Designing a minibinder against a YokE-like PH domain

A protein surface rich in loops poses a double problem: its exposed nonpolar side chains need covering, while any backbone polar groups buried along with them need partners to replace water. Such a surface is the site here, on a YokE-like PH domain-containing protein. The structures and effects that follow are all computed, and none has been confirmed by experiment.

Target sequence: MSNFTKKQLGKWELIYDELIFGIKLPLKESNSWFLGDKHGIIAIFNEDEILYVLGTENIGKTINNIIKGINVGDFRKMLAIVEFNLSGNNIESKILKGTLATKIDKKISTFSFSISQAPKQHLKRLSEAFNVVSDSTYGGPTVKSNISIDSLPS

Starting binder, 92 residues: SEAEKAEKILDKLQKKYGVDPELAKELRRVIRKLVKKDGPDKETIDELKEVARKIVDDLYHNAHNFNGDDRKDMETALAELLEALKNLVEKQ

In silico complex, binder last:
């Protein structure tokens, strides 16, 4: 997957472009309160830096969960590993409480997002491919090659 | 008022960033509906959310026409519109 290029997305290149080069809104409740429960793909950014791409069956709920700090998915885990050098067992329990959770939530509050609708049956594979193509900071091949296998989310 | 703020921002999005005039008209209609009621009802709020989603989608379609500072200005205006609409709903 490390050699997988944008052109190799084929017909999915349009969804990738819509997502990566589309409108970015701050990760705030004022930008998510209207979002529906459609399935699709979310990209998370720090300014123009692509941090992570995830597929979801419910865009609105997933974005709200990220804002509120109640999502223990791969985005939050990889952020904790990369930015706070978290490792070892029980990463999930460590990132939801206390001072670390507060620091993670504060950092997430500075990010922005874009969305694109995508077919339900392709959500996981498209998001994985988009992380590879963009070499996203928390989901791409570069960060994965630099992290201990014990620290990687399963 | 939040309604006046939202309409000003909508005018900018329509004139400068090409929001579909029919979507802009629909949003103005829903805003007027919210202002006239004694409190927000679920049906009108759902209608507002649907129009907001359509406007965001419309701007996504137009986004490739704008780069740099214009793109940032469009994103800021959209975020301000969405905040004004949220405040309008919560005030009611």
């Amino acid at each position: 997957m490390s050699n997988f290029t944008k052109k190799q997305l084929g017909k999915w290149e349009l969804i990738y472009d819509e997502l990566i080069f589309g409108i970015k809104l701050p990760l705030k409740e004022s930008n998510s309160w209207f979002l529906g429960d459609k399935h699709g793909i979310i990209a998370i950014f720090n300014e123009d830096e692509i941090l992570y791409v995830l597929g979801t069956e419910n865009i609105g709920k997933t974005i709200n969960n990220i804002i509120k700090g109640i999502n223990v998915g791969d985005f939050r885990k990889m952020l904790a590993i990369v930015e706070f050098n978290l490792s070892g067992n029980n990463i999930e329990s460590k990132i939801l409480k206390g001072t670390l959770a507060t620091k993670i939530d504060k950092k997430i509050s500075t990010f922005s997002f874009s969305i694109s609708q995508a077919p339900k049956q392709h959500l996981k594979r498209l998001s994985e491919a988009f992380n590879v193509v963009s070499d996203s900071t928390y989901g791409g091949p570069t960060v994965k090659s630099n992290i201990s296998i014990d620290s990687l989310p399963s | 008022s939040e309604a006046e703020k939202a309409e000003k921002i909508l005018d900018k999005l329509q004139k400068k960033y090409g929001v579909d005039p029919e979507l802009a008209k629909e949003l103005r209609r829903v805003i007027r509906k919210l202002v006239k009621k004694d409190g927000p009802d679920k049906e009108t709020i759902d209608e507002l959310k649907e129009v907001a989603r359509k406007i965001v989608d419309d701007l996504y379609h137009n986004a490739h026409n704008f780069n740099g500072d214009d793109r940032k200005d469009m994103e800021t205006a959209l975020a301000e519109l969405l905040e004004a609409l949220k405040n309008l709903v919560e005030k009611q």

The binder presents its third and fourth helices to the target. Every mutation is in the binder, and each mutant is compared with the reference, the best design up to that point.

1. Glu75Met/Leu78Gly/Leu82Asp alters helix 4, where Glu75 hydrogen-bonds to the backbone of target Lys24, Leu78 covers target Ile23 and Leu25, and Leu82 meets target Trp33 and Phe34. With these mutations, affinity will probably fall sharply. No reliable binding arrangement emerges. Removing a leucine side chain and placing a charge beside aromatic rings are both plausible causes.

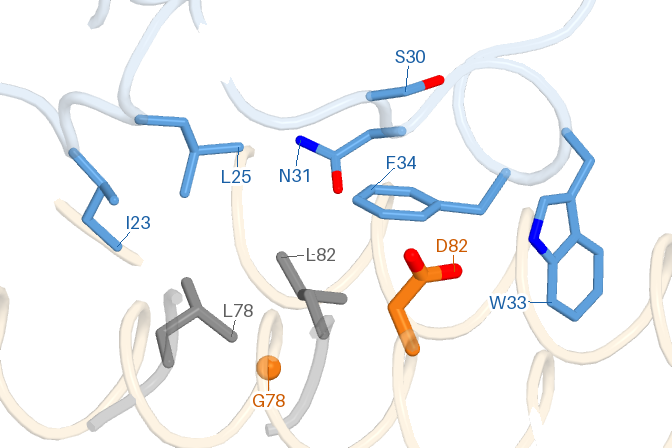
Leu82Asp and Leu78Gly near target Ile23, Leu25, Trp33 and Phe34, with old side chains gray, new ones orange and target residues blue. These views use one predicted model apiece and draw its polar contacts as dashes; the text goes by what most predictions agree on, which may be fewer bonds.

2. Arg53Lys replaces an arginine that touches target Phe34 and Leu35 and hydrogen-bonds to the Phe34 backbone. The mutation is predicted to weaken binding. The lysine loses these contacts and lies against target Lys38, where like charges may repel.

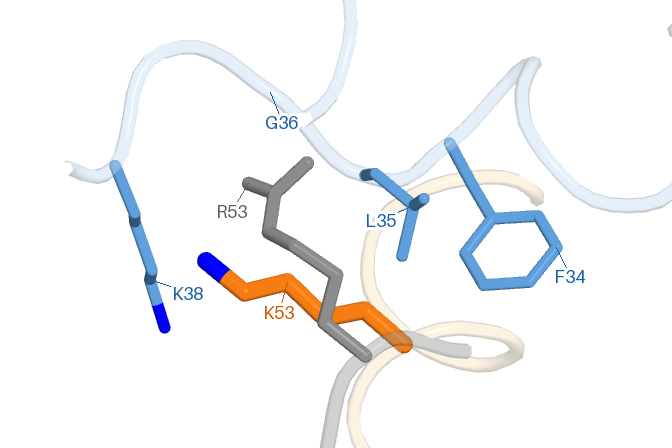
Arg53Lys with target Phe34, Leu35 and Lys38.

3. Val56His changes a helix 3 residue that rests against target Phe34. The model rates this mutant an improvement on the reference. Histidine keeps that contact and also reaches target Ile115, suggesting that a larger ring fills space valine leaves empty. The mutant becomes the reference.

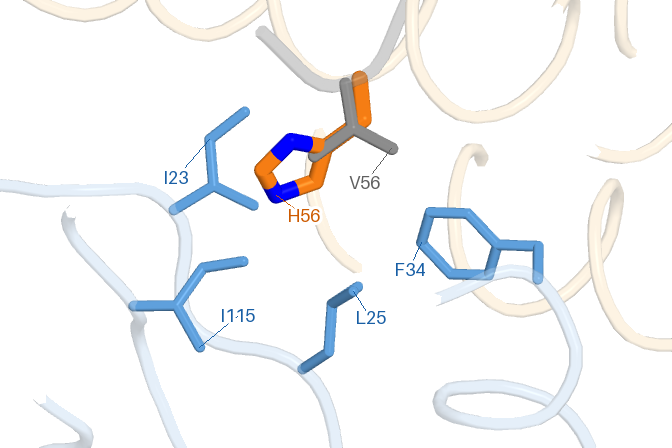
Val56His with target Ile23, Leu25, Phe34 and Ile115.

4. Leu48Tyr/Lys49Ile changes two neighbors of target Trp33, with Lys49 also touching target Phe34. Predicted binding is worse than that of the reference. Tyr48 stays against Trp33, but Ile49 retains only Phe34, and binder Leu85 also loses Trp33. The tryptophan is probably less well enclosed.

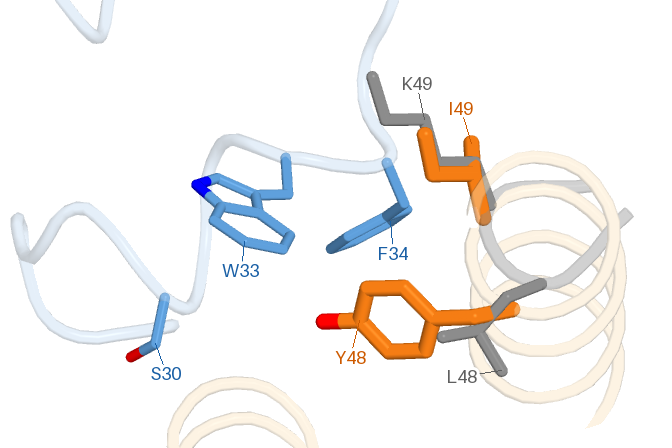
Leu48Tyr and Lys49Ile with target Ser30, Trp33 and Phe34.

5. Glu75Gln removes the charge from a residue that lies along target Ile23 and Lys24 and bonds to the Lys24 backbone. Affinity will probably decrease. Glutamine preserves these contacts, but binder Tyr60 and Arg71 lose their hold on target Gly22. The negative charge may help position this loop by attracting Lys24 or binder Arg71.

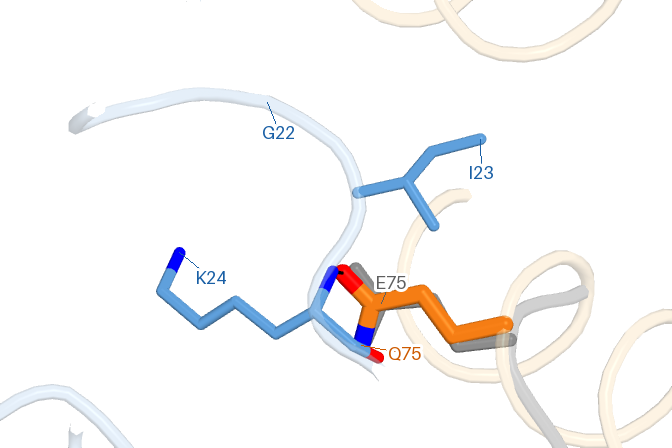
Glu75Gln with target Gly22, Ile23 and Lys24.

6. Ala52His/Leu82Glu replaces two nonpolar residues that flank target Phe34 from different helices. The pair is predicted to weaken binding greatly. The model cannot place this binder with confidence. Burying polar groups against the phenyl ring is a likely cost, although the two mutations cannot be separated.

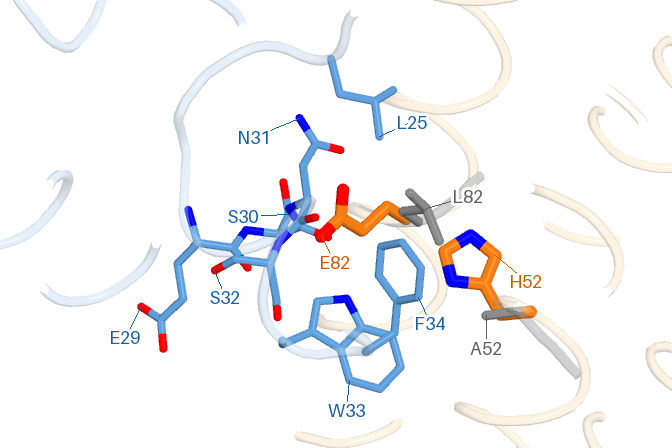
Ala52His and Leu82Glu, overlaid on the reference pose, with target Asn31, Trp33 and Phe34.

7. Arg53Lys/Arg71Asn exchanges two arginines that hydrogen-bond to the target backbone, Arg53 at Phe34 and Arg71 at Phe21 and Gly22. The computed result is a large regression from the reference. Lys53 touches Phe34 without bonding to it, and Asn71 makes no lasting contact. Losing polar anchors on both sides of the site probably compounds the damage.

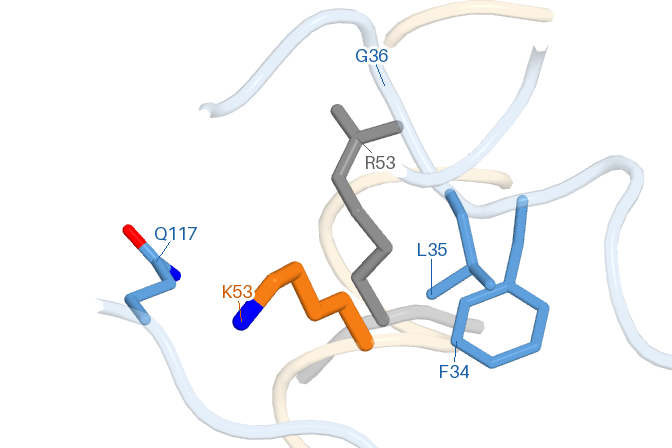
Arg53Lys with target Phe34, Leu35 and Gly36.

8. Arg71Asn/Leu82Phe changes the same link to target Phe21 and Gly22, along with the leucine beside target Trp33 and Phe34. Modelled binding is poorer than that of the reference. Asn71 again finds no steady partner. Phe82 meets target Asn31 and Phe34, while binder Glu83 and Leu85 lose their contacts, so its bulk may displace helix 4.

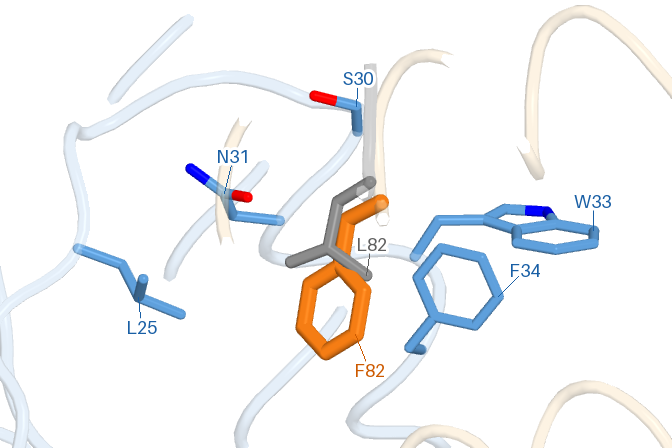
Leu82Phe with target Asn31, Trp33 and Phe34.

9. Ala52Glu/Glu75Lys/Leu78Pro alters the alanine against target Phe34 and two residues lining the target loop from Ile23 to Leu25. Affinity will probably drop steeply. No dependable complex is predicted. Each mutation offers a possible reason: a charge beside Phe34, a positive charge near target Lys24, and a proline within a helix.

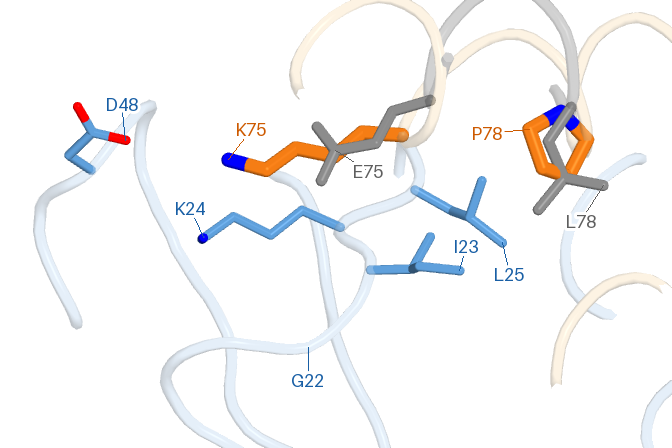
Glu75Lys and Leu78Pro, overlaid on the reference pose, with target Ile23, Lys24 and Leu25.

10. Ala52Ile/Ala79Pro enlarges two alanines, the first touching target Phe34 and the second only grazing target Leu25, Pro26 and Asn31. The pair is expected to weaken binding. Ile52 adds target Trp33 and Pro79 sits more firmly against its neighbors, but binder Leu78 loses target Ile23. Distortion of helix 4 by proline may outweigh the added contact.

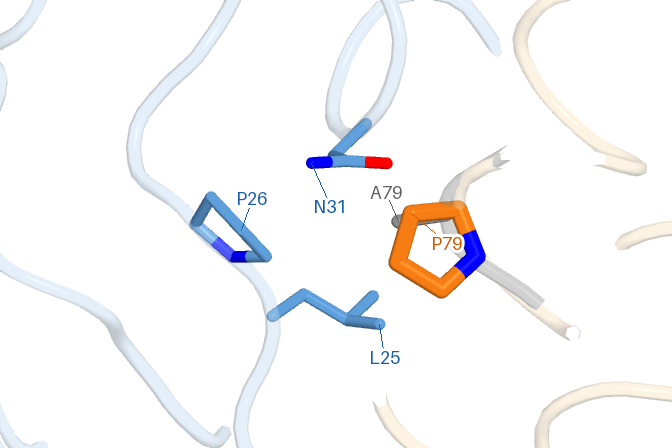
Ala79Pro with target Leu25, Pro26 and Asn31.

11. Glu75Gln/Leu82Ile changes the partner of target Lys24 and the leucine whose backbone bonds to target Trp33. The prediction is a major step back from the reference. Gln75 keeps its contacts and Ile82 still touches target Phe34, but the Trp33 bond disappears and binder Leu78 loses target Ile23. Since Glu75Gln alone costs less, isoleucine probably adds a penalty, perhaps through its branching close to the backbone.

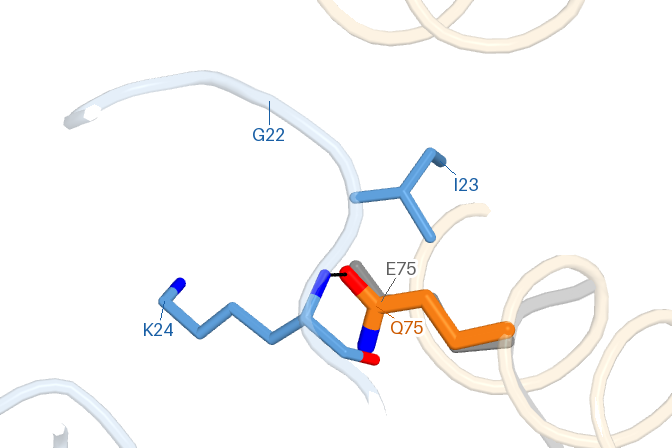
Glu75Gln with target Gly22, Ile23 and Lys24.

12. Leu78Val/Lys86Val shortens the leucine over target Ile23 and Leu25 and the lysine along target Glu29, Ser30 and Trp33. Predicted binding is about on par with that of the reference, which is retained. Val78 loses Ile23, Val86 loses Glu29, and binder Arg53 gives up its backbone bond. The contacts do not explain this tolerance.

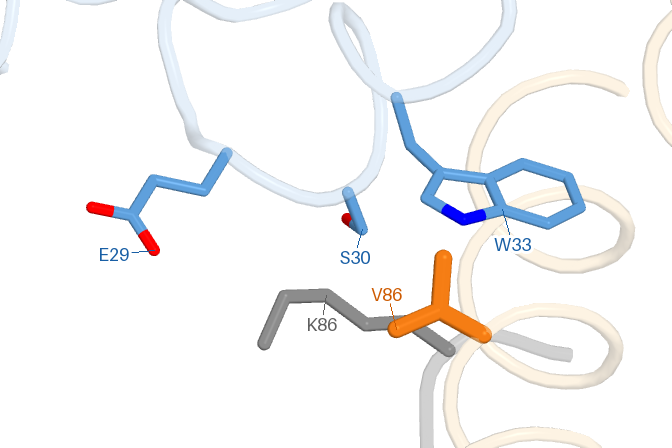
Lys86Val with target Glu29, Ser30 and Trp33.

13. Arg71Leu substitutes a hydrocarbon for the side chain bonded to target Phe21 and Gly22. Affinity will probably decline. Leucine, like asparagine, makes no persistent contact, and a new bond from binder Tyr60 to the backbone of target Leu19 does not compensate. This position appears to need a long hydrogen-bond donor.

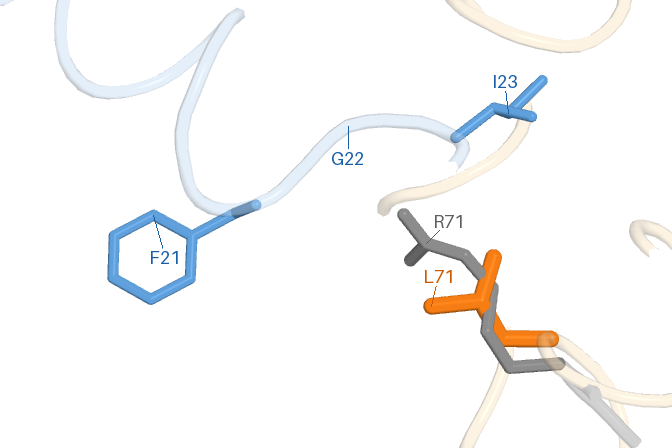
Arg71Leu with target Phe21, Gly22 and Ile23.

14. Leu82Ala/Lys86Tyr changes the leucine beside target Trp33 and Phe34 and the lysine along target Glu29, Ser30 and Trp33. The pair is predicted to improve binding. Ala82 still touches Phe34, though its backbone bond to Trp33 is lost. Tyr86 keeps the lysine's contacts and adds a hydrogen bond to Glu29. The smaller residue may make room for the larger, but neither is tested alone. This mutant becomes the reference.

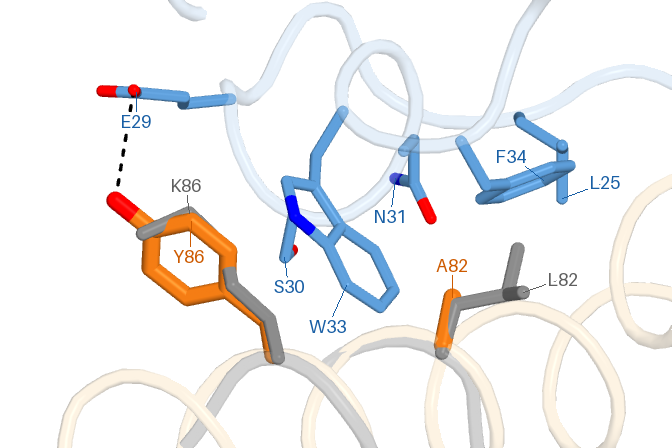
Leu82Ala and Lys86Tyr with target Glu29, Ser30, Trp33 and Phe34.

15. Arg53Leu/His56Phe/Leu85Glu alters the arginine bonded to target Phe34, the histidine between target Phe34 and Ile115, and a leucine against target Trp33. The model finds essentially no change, and the reference stands. Phe56 additionally reaches target Ile23 and Leu25, whereas Leu53 cannot form the hydrogen bond and Glu85 only brushes Trp33. Gains and losses may cancel.

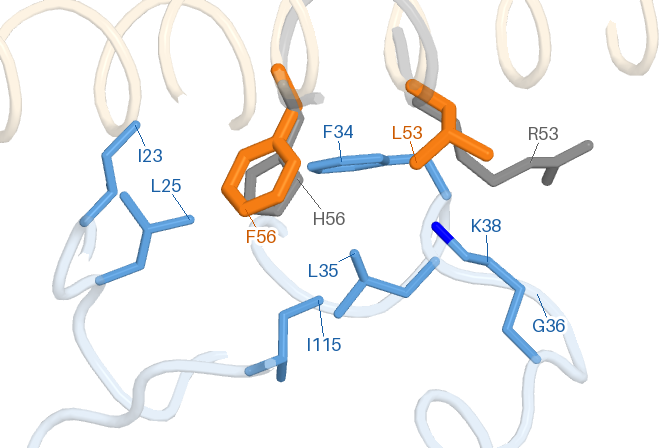
Arg53Leu and His56Phe with target Ile23, Leu25, Phe34 and Ile115.

16. Ile45Asn/Ala52Leu/Tyr60Gln changes an isoleucine with no stable target contact, the alanine against target Phe34, and a tyrosine that covers target Glu18, Gly22 and Ile23 and bonds to the backbone of target Ile23 and Ile115. Predicted binding is better than that of the reference. Asn45 remains unengaged, while Leu52 spans target Trp33 and Phe34. Gln60 keeps the backbone bonds and adds one to Glu18, and binder Arg53 shifts its bond to target Leu35. Fuller packing and the amide's ability to both donate and accept hydrogen bonds may each contribute. The mutant becomes the reference.

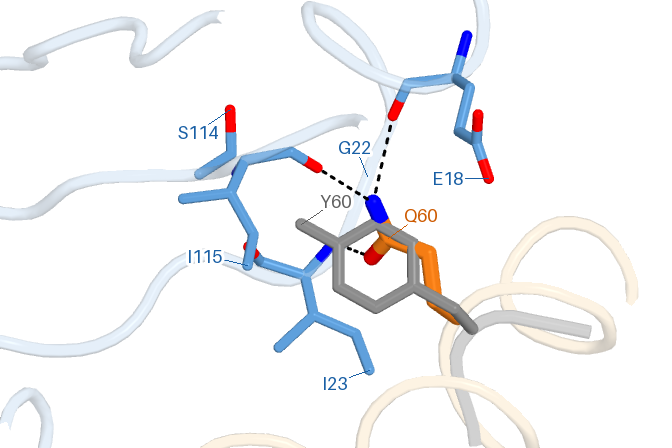
Tyr60Gln with target Glu18, Gly22, Ile23 and Ile115.

This last mutant is the best design overall, carrying Ile45Asn/Ala52Leu/Val56His/Tyr60Gln/Leu82Ala/Lys86Tyr. Its interface is modelled with confidence, and it is predicted to bind far better than the starting binder.

Final binder: SEAEKAEKILDKLQKKYGVDPELAKELRRVIRKLVKKDGPDKETNDELKEVLRKIHDDLQHNAHNFNGDDRKDMETALAELAEALYNLVEKQ

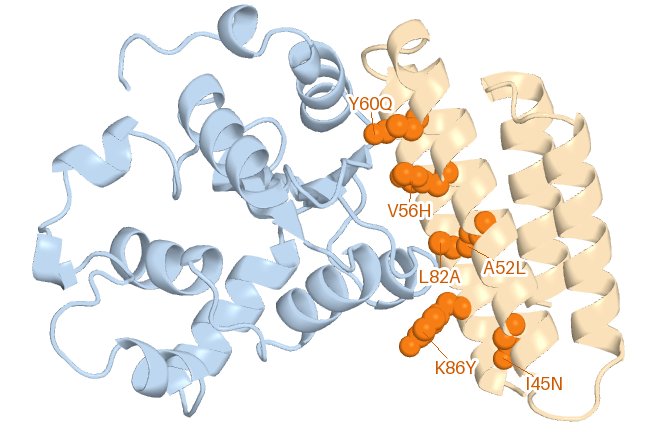
The final complex, with the target pale blue, the binder pale orange and side chains that differ from the start shown as orange spheres.

The predictions favor a binder that encloses target Trp33 and Phe34 with largely nonpolar surface, supplied by Leu48, the stem of Lys49, Leu52, Ala82 and Leu85. Position 56 suits a ring that reaches target Ile115, and position 86 accommodates a tyrosine that lies against Trp33 and bonds to target Glu29. Binder Met74 and Leu78 cover target Ile23, with Leu78 also reaching Leu25, although valine at 78 is tolerated in one combination.

Around this core, the predictions favor polar side chains that reach the target backbone: arginine at 53 for Leu35, glutamine at 60 for Glu18, Ile23 and Ile115, arginine at 71 for Phe21 and Gly22, and glutamate at 75 for Lys24. Single mutations argue against lysine at 53, leucine at 71 and glutamine at 75. On the weaker evidence of combined mutations, a design should also avoid acidic residues at 52 or 82, phenylalanine or isoleucine at 82, and glycine or proline in the middle of helix 4.